# Mutating a Minibinder Against a Roseobacteraceae Cupin

The target was the Cupin 2 conserved barrel domain-containing protein from Roseobacteraceae.

Target sequence (possibly a single domain): MALNLIELLTAPDGQPFLDSSDVEFRSSNNDLMGKMARMSEPTSCRHMVFIELPAGFQSTTRVPDCDQIAVVLSGRLRIVATEGAVRSVQAGEVFRLPRAETSSHTLEVVGQETVTIMVVQA

Starting binder sequence: SFNFSKMALLVRREVRDHAKNNKHLSGSELYSRVARILVRAVRKGKITDEEARVIMAEYNEAQRQ

Modelled complex:
């Protein structure tokens, strides 16, 4: 089963759009349990943080100033870029916010559960 | 006037064919697919940012009809 990565990208005309792609896994010689592991290409990062967002949370409009990849650990989050570029992200799903010049988004908690996310920043 | 590379001409055709073959999609879905084609082509070095911008502008203009 492929791991799907949701990305907020910038189209050539400057508008944000949401896309998704599968993470590519390749065989690895790193055998820790007598099995051949499958690994994606390593990604360098500088910071990692866990964030809790309460029910009713809505962020201000943000333009990502660095590449970020985030995992929703619990709850349901909505990414809002433009009318028509909206995506719900649930527990176990991963999204990426590449560094942008002008593309903006907001984040909203959906429902009554606290959302917990892990954010890795490059 | 604007000189497309050979690869950019192929990408432009791909965009036009994709839009023609997927008229059943909503405007936002089609937009996202076209934007993906162009962004990925730039990332792979197949076309320049400027070529992608021109192709996107052509697509956007065509959709206004």
């Amino acid at each position: 089963m492929a791991l799907n990565l949701i990305e907020l990208l910038t189209a050539p005309d400057g508008q944000p759009f949401l896309d998704s792609s599968d993470v590519e896994f390749r065989s690895s010689n790193n055998d820790l349990m007598g099995k051949m592991a499958r690994m994606s290409e390593p990604t360098s990062c500088r910071h990692m943080v866990f964030i809790e967002l309460p029910a009713g949370f809505q962020s201000t409009t943000r333009v990502p100033d660095c590449d970020q990849i985030a995992v929703v650990l619990s709850g349901r989050l909505r990414i809002v870029a433009t009318e028509g570029a909206v995506r719900s992200v649930q527990a176990g799903e991963v999204f990426r916010l590449p560094r942008a010049e002008t593309s903006s988004h907001t984040l909203e908690v959906v429902g009554q559960e606290t959302v917990t996310i892990m954010v890795v920043q490059a | 006037s604007f000189n497309f590379s050979k690869m950019a001409l192929l990408v432009r055709r791909e965009v036009r064919d994709h839009a023609k073959n997927n008229k059943h999609l909503s405007g936002s879905e089609l937009y996202s697919r076209v934007a993906r084609i162009l962004v990925r082509a730039v990332r792979k070095g197949k076309i320049t940012d400027e070529e992608a911008r021109v192709i996107m502008a052509e697509y956007n203009e065509a959709q206004r009809q």

All structures and binding outcomes below were predicted by computation, and none was measured.

## Design 1: A35V+L38E

On the binder's second helix, A35 rested against the target's A11 and F17, and L38 against its P12. The double mutation was predicted to be harmful. No reliable binding position emerged, perhaps because valine crowded a tight spot or charged glutamate suited the nonpolar proline poorly. The starting binder remained the parent sequence.

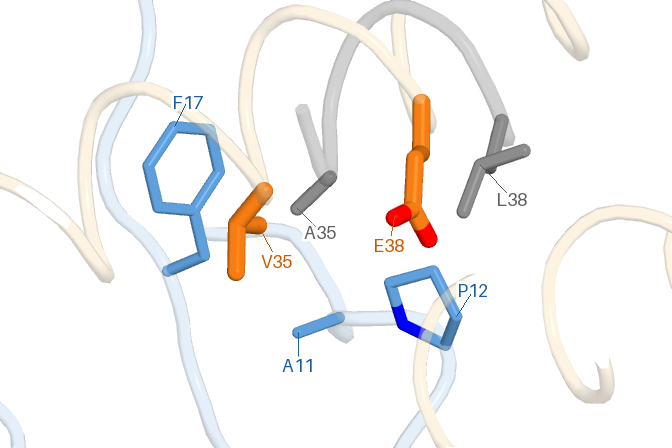
A35V+L38E beside target A11, P12 and F17, with old side chains gray, new ones orange and target residues blue. Only one of the repeated predictions is pictured each time, with dashes for its possible hydrogen bonds; the text follows the consensus of the predictions, so the two can differ.

## Design 2: H18F+Y31H+N60H

Binder Y31 lay against target A11 and D13, and both it and N60, on the third helix, hydrogen-bonded to D13. H18, on the first helix, had no consistent contact.

The modelled interface improved, making this the parent sequence. Both new histidines kept the bonds to D13, H31 leaned on target Q15, and binder R36 gained a hydrogen bond to the target's L18 backbone. Compact histidine may fit this polar patch better, though no mutation was tested alone.

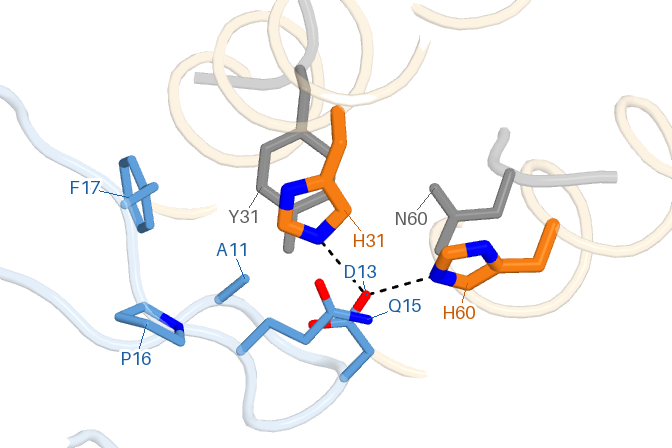
Y31H+N60H with target A11, D13, Q15, P16 and F17.

## Design 3: S28K+H31Y

Binder S28 grazed target E83 and G84, while H31 engaged target D13 and Q15. This design was predicted to bind more weakly and was dropped. Lysine formed no salt bridge with E83. Tyrosine held D13 but lost Q15, and binder R36 lost its backbone hydrogen bond, possibly reflecting a shifted helix.

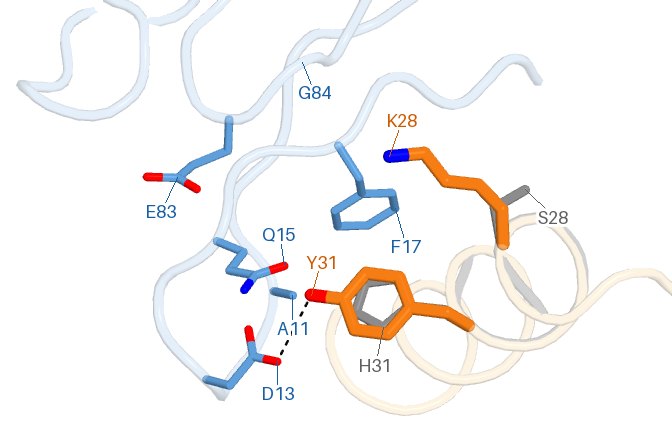
S28K+H31Y near target D13, Q15, E83 and G84, with the old binder overlaid on the new pose.

## Design 4: A35L+R43H+H60K

Binder A35 touched target A11 and F17, and H60 bonded to target D13. R43 formed a salt bridge with the target's E7 and lay against its L9, near its positively charged R96.

The modelled interface deteriorated sharply, so the parent sequence stayed. No dependable complex was found; crowding by leucine and loss of the salt bridge were both plausible causes.

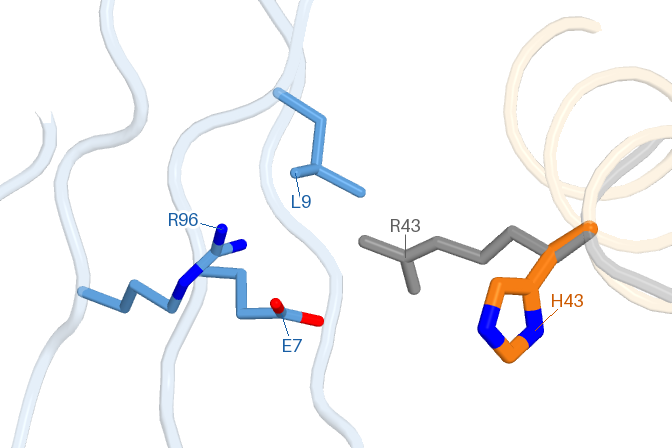
R43H near target E7, L9 and R96, with the variant overlaid on the earlier pose.

## Design 5: H31Q

Binder H31 hydrogen-bonded to target D13 and rested on Q15. Glutamine was predicted to be very harmful and was rejected, leaving the binder's placement uncertain. Since glutamine can also donate hydrogen bonds, this single mutation suggested that a rigid ring, shared by histidine and tyrosine, mattered here.

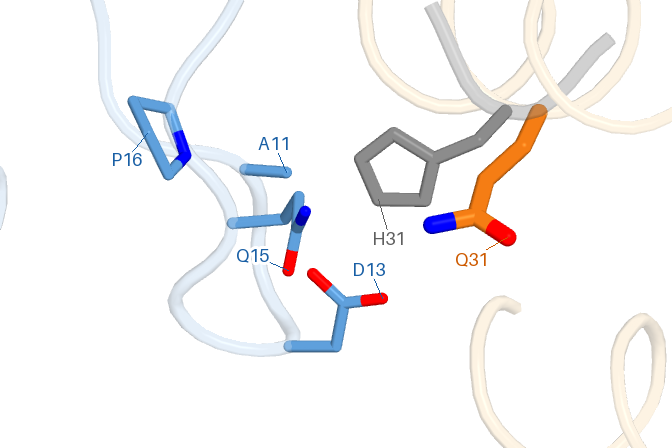
H31Q with target A11, D13, Q15 and P16.

## Design 6: L38V+R53F

Binder L38 and R53, on the second and third helices, both pressed against target P12. Predicted binding weakened, and neither mutation was kept. Both replacements only brushed P12, and binder A35 lost target A11, although R36 gained target F17. Valine may have been too short, or phenylalanine too rigid, to fit around the proline.

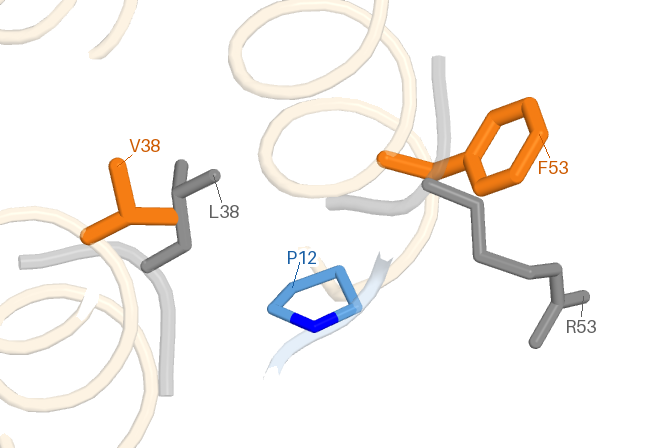
L38V+R53F around target P12.

## Design 7: V39I+A52W

Binder V39 sat against target F17, while A52, on the third helix, had touched target P12 in the starting model. The pair was predicted to bind far more weakly and was discarded. No convincing bound arrangement appeared. Both mutations added bulk, tryptophan especially, so crowding was a reasonable guess.

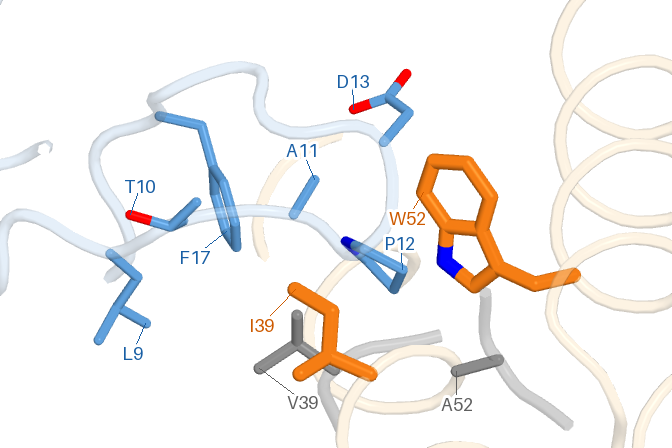
V39I+A52W beside target L9 through D13 and F17.

## Design 8: R16Q+L38I

Binder R16, on the first helix, made no lasting contact, whereas L38 met target P12. Together the mutations were predicted to be helpful, and they entered the parent sequence.

I38 still met P12. Binder S28 gained a hydrogen bond to the target's G84 backbone, and R36 settled against target F17. Meanwhile, A35 lost target A11, and R40 lost a bond to the target's S20 backbone. Isoleucine's different branching may have reseated the helix, though R16Q could have contributed.

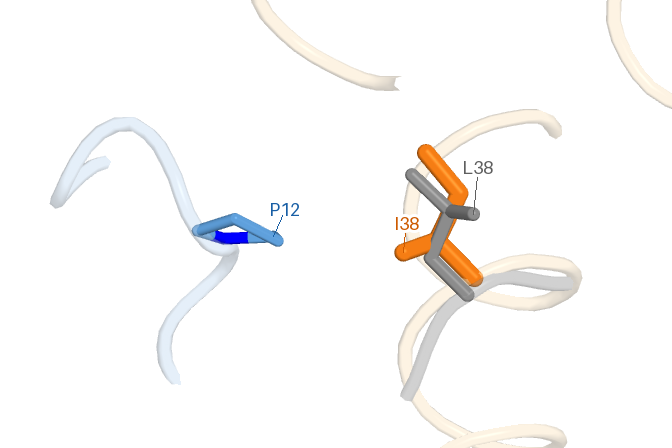
L38I next to target P12.

## Design 9: K20R

K20, on the binder's first helix, had no persistent contact with the target. The mutation was predicted to be harmless but brought no clear gain, so it was not carried forward. Arginine likewise found no partner, as might be expected of a charge-preserving swap away from the interface.

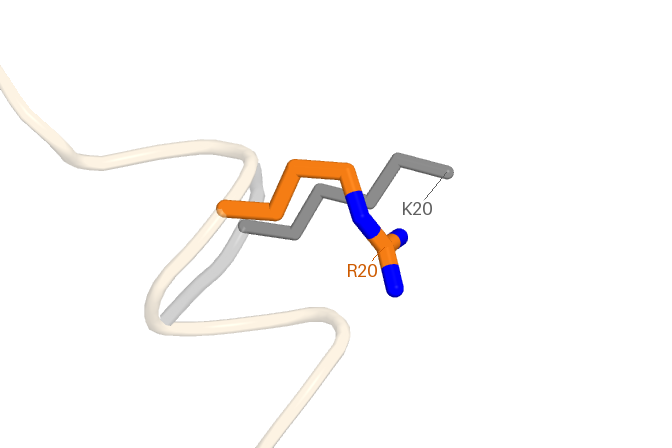
K20R, with no target residue near enough to draw.

## Design 10: I38R+R40V

Binder I38 contacted target P12, and R40 formed a salt bridge with target D19. A large deterioration of the modelled interface ruled this design out. The binder could not be placed reliably. Putting a charge against proline, removing the partner of an acidic residue, or both could have been responsible.

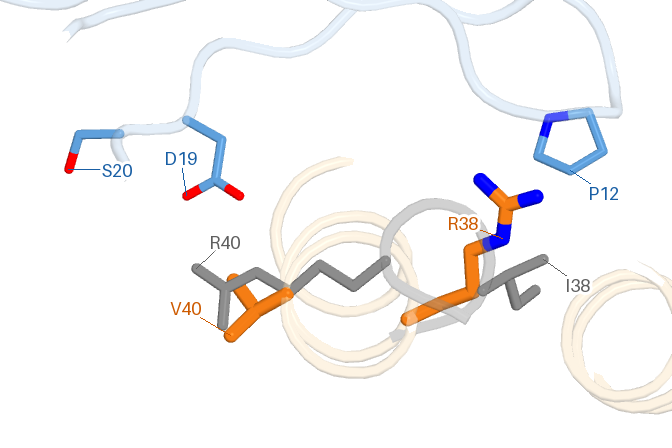
I38R+R40V with target P12, D19 and S20.

## Design 11: R36Y+R53M+M56H

Binder R36 lay across target F17 and D19 and bonded to the L18 backbone. R53 skimmed target P12, and M56 covered target P12 and D13.

Much weaker binding was predicted, and the parent sequence stood. With no trustworthy complex, the cause stayed open, although tyrosine seemed unlikely to reproduce arginine's reach and hydrogen bonding, and histidine lacked methionine's flexible, nonpolar character.

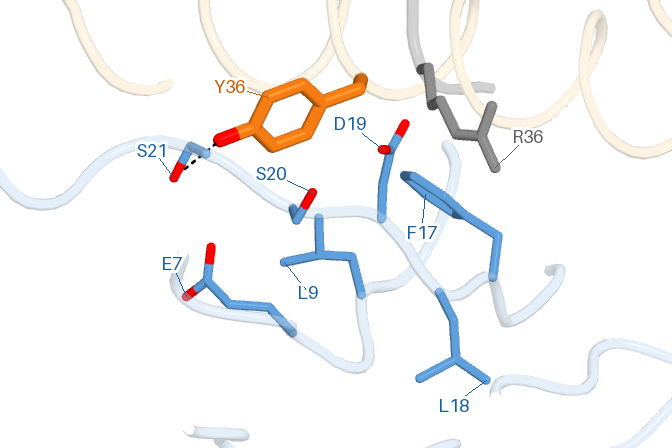
R36Y among target residues including F17, L18 and D19.

## Design 12: S32Y+A52W+M56H

Binder S32 lightly touched target F17, G84 and A85. A52 had originally met target P12, and M56 lay over target P12 and D13. This combination was predicted to be severely harmful and was set aside. It yielded no well-defined binding position. Large aromatics may not have fitted where small residues had been, but M56H was also a suspect.

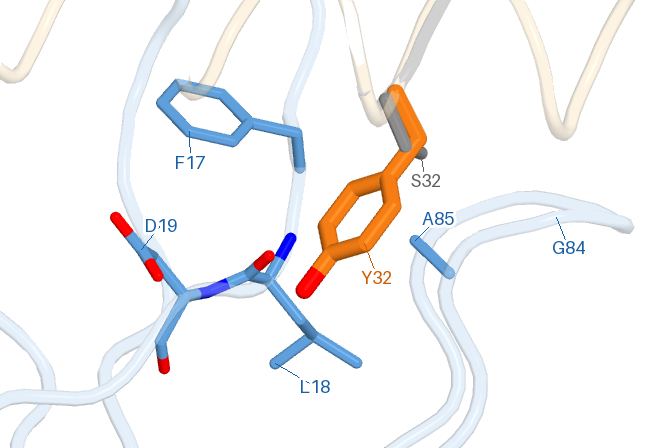
S32Y near target F17, G84 and A85, with the variant overlaid on the earlier pose.

## Design 13: V11I+H31Y+M56L

Binder V11, on the first helix, had no regular contact. H31 engaged target D13 and Q15, and M56 target P12 and D13.

The modelled interface deteriorated, leaving the parent sequence unchanged. Y31 and L56 preserved those interactions and I11 added none, so the contacts did not explain the result. Both designs that restored tyrosine lost ground, though each carried other mutations.

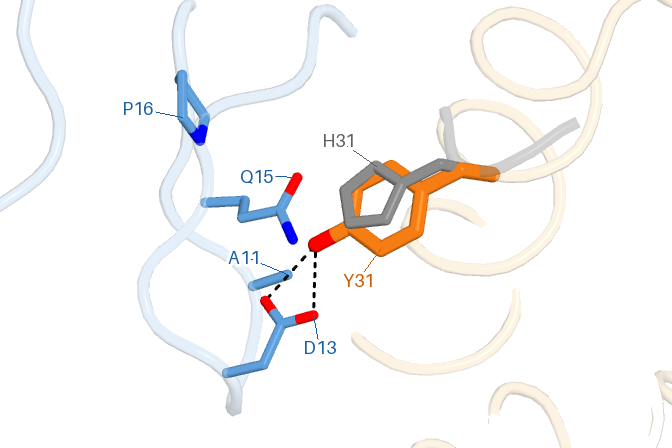
H31Y with target A11, D13, Q15 and P16.

## Design 14: A35P+M56V

Binder A35 nestled against target F17, and M56 against target P12 and D13. Predicted binding fell steeply, and both mutations were abandoned. No credible complex remained. Proline lacks the backbone hydrogen that a helix relies on and may have distorted the second helix, while valine may have fallen short of the target loop.

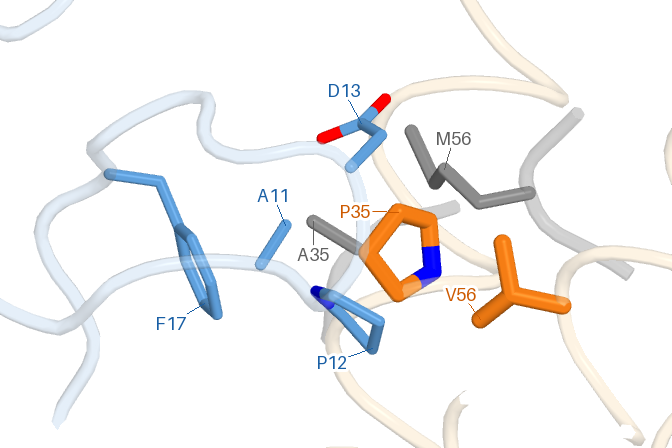
A35P+M56V beside target A11, P12, D13 and F17.

## Design 15: S28M+M56L

Binder S28 hydrogen-bonded to the target's G84 backbone, while M56 rested on target P12 and D13. The design was predicted to bind much more weakly and went no further. Its placement was unresolved. Because L56 had kept its contacts in design 13, suspicion fell more on replacing serine's small hydroxyl with methionine, or on the combination.

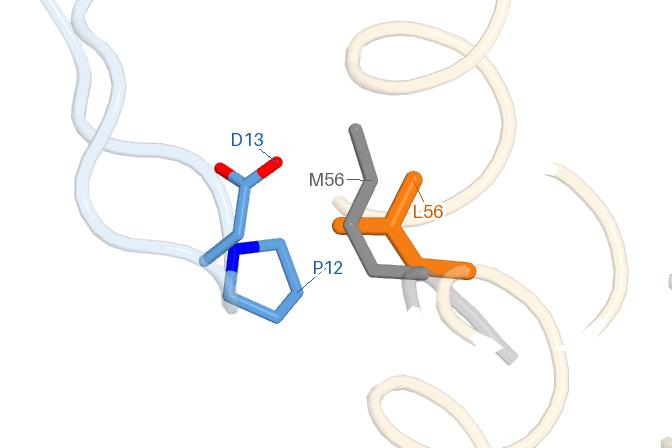
M56L against target P12 and D13.

## Design 16: R43E+R53K

Binder R43 paired with target E7 despite the nearby positive charge of target R96, and R53 grazed target P12. The mutations were predicted to be harmful and were not retained.

K53 still grazed P12, but E43 found no stable partner, not even R96. Binder R40 picked up target E7 and A35 regained target A11, yet S28 and R36 lost their backbone bonds and R36 left target F17. Attraction to E7 may have mattered more at position 43 than repulsion from R96.

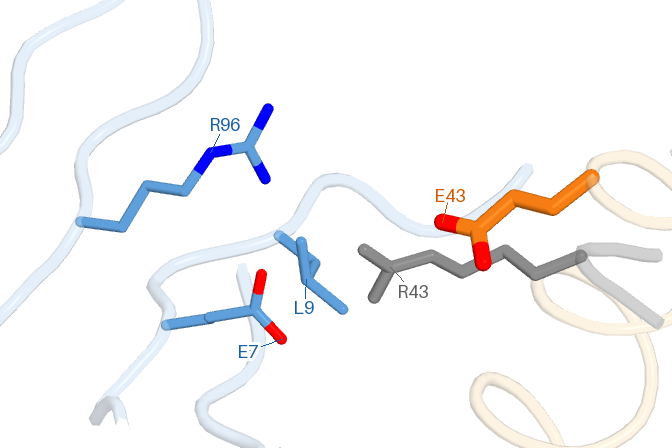
R43E with target E7, L9 and R96.

## Design 17: S32T

Binder S32 made glancing contact with target F17, G84 and A85. With threonine there, the binder was predicted to bind more tightly, and the mutation was kept. T32 brushed target F17, L18 and G84, while binder S28 lost its bond to G84. These contacts offered no clear explanation, although the added methyl group may have filled a small gap.

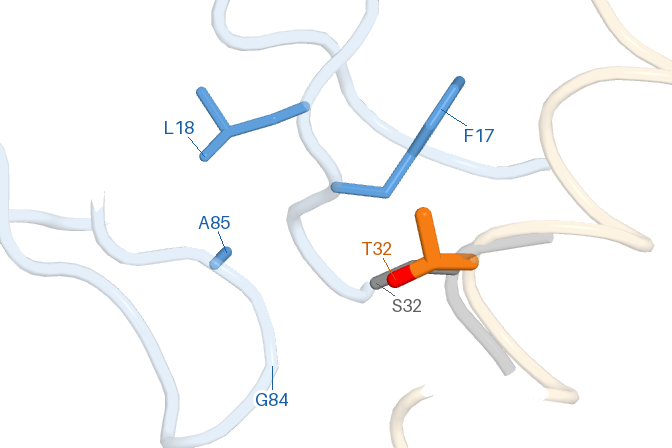
S32T with target F17, L18, G84 and A85.

## What the predictions favored

Design 17 was the best overall, carrying R16Q+H18F+Y31H+S32T+L38I+N60H. Its interface was modelled with confidence and was greatly improved over the start.

Final binder sequence: SFNFSKMALLVRREVQDFAKNNKHLSGSELHTRVARIIVRAVRKGKITDEEARVIMAEYHEAQRQ

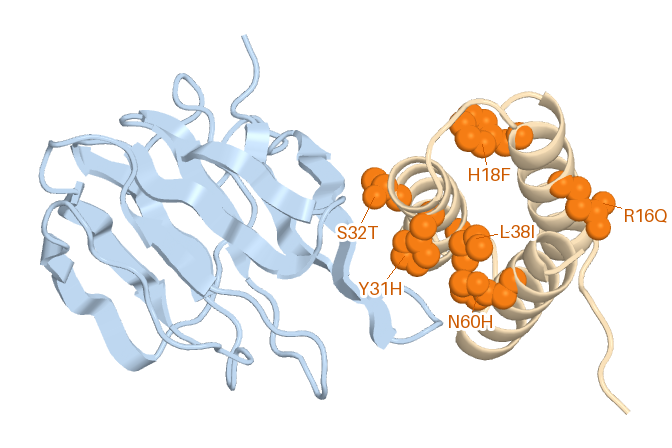
The final complex, with the target pale blue, the binder pale orange and side chains that differ from the start as orange spheres.

The predictions favored a binder that held the target's P12–D13 loop and the neighboring strands. At the loop, binder H31 and H60 hydrogen-bonded to D13, with flexible M56 covering P12 and D13. Position 38 fared best with a medium-sized nonpolar side chain, although I38 was not among the final model's main contacts. Along the strands, small A35 and V39 met target F17, R36 and R40 paired with target D19, and R43 paired with target E7.

Single mutations gave the clearest lessons: the predictions preferred histidine to glutamine at binder position 31, and threonine to serine at 32. Less directly, combined mutations argued against bulk at 35 or 52, proline at 35, charge at 38, and replacing M56 or the arginines facing the target's acidic residues.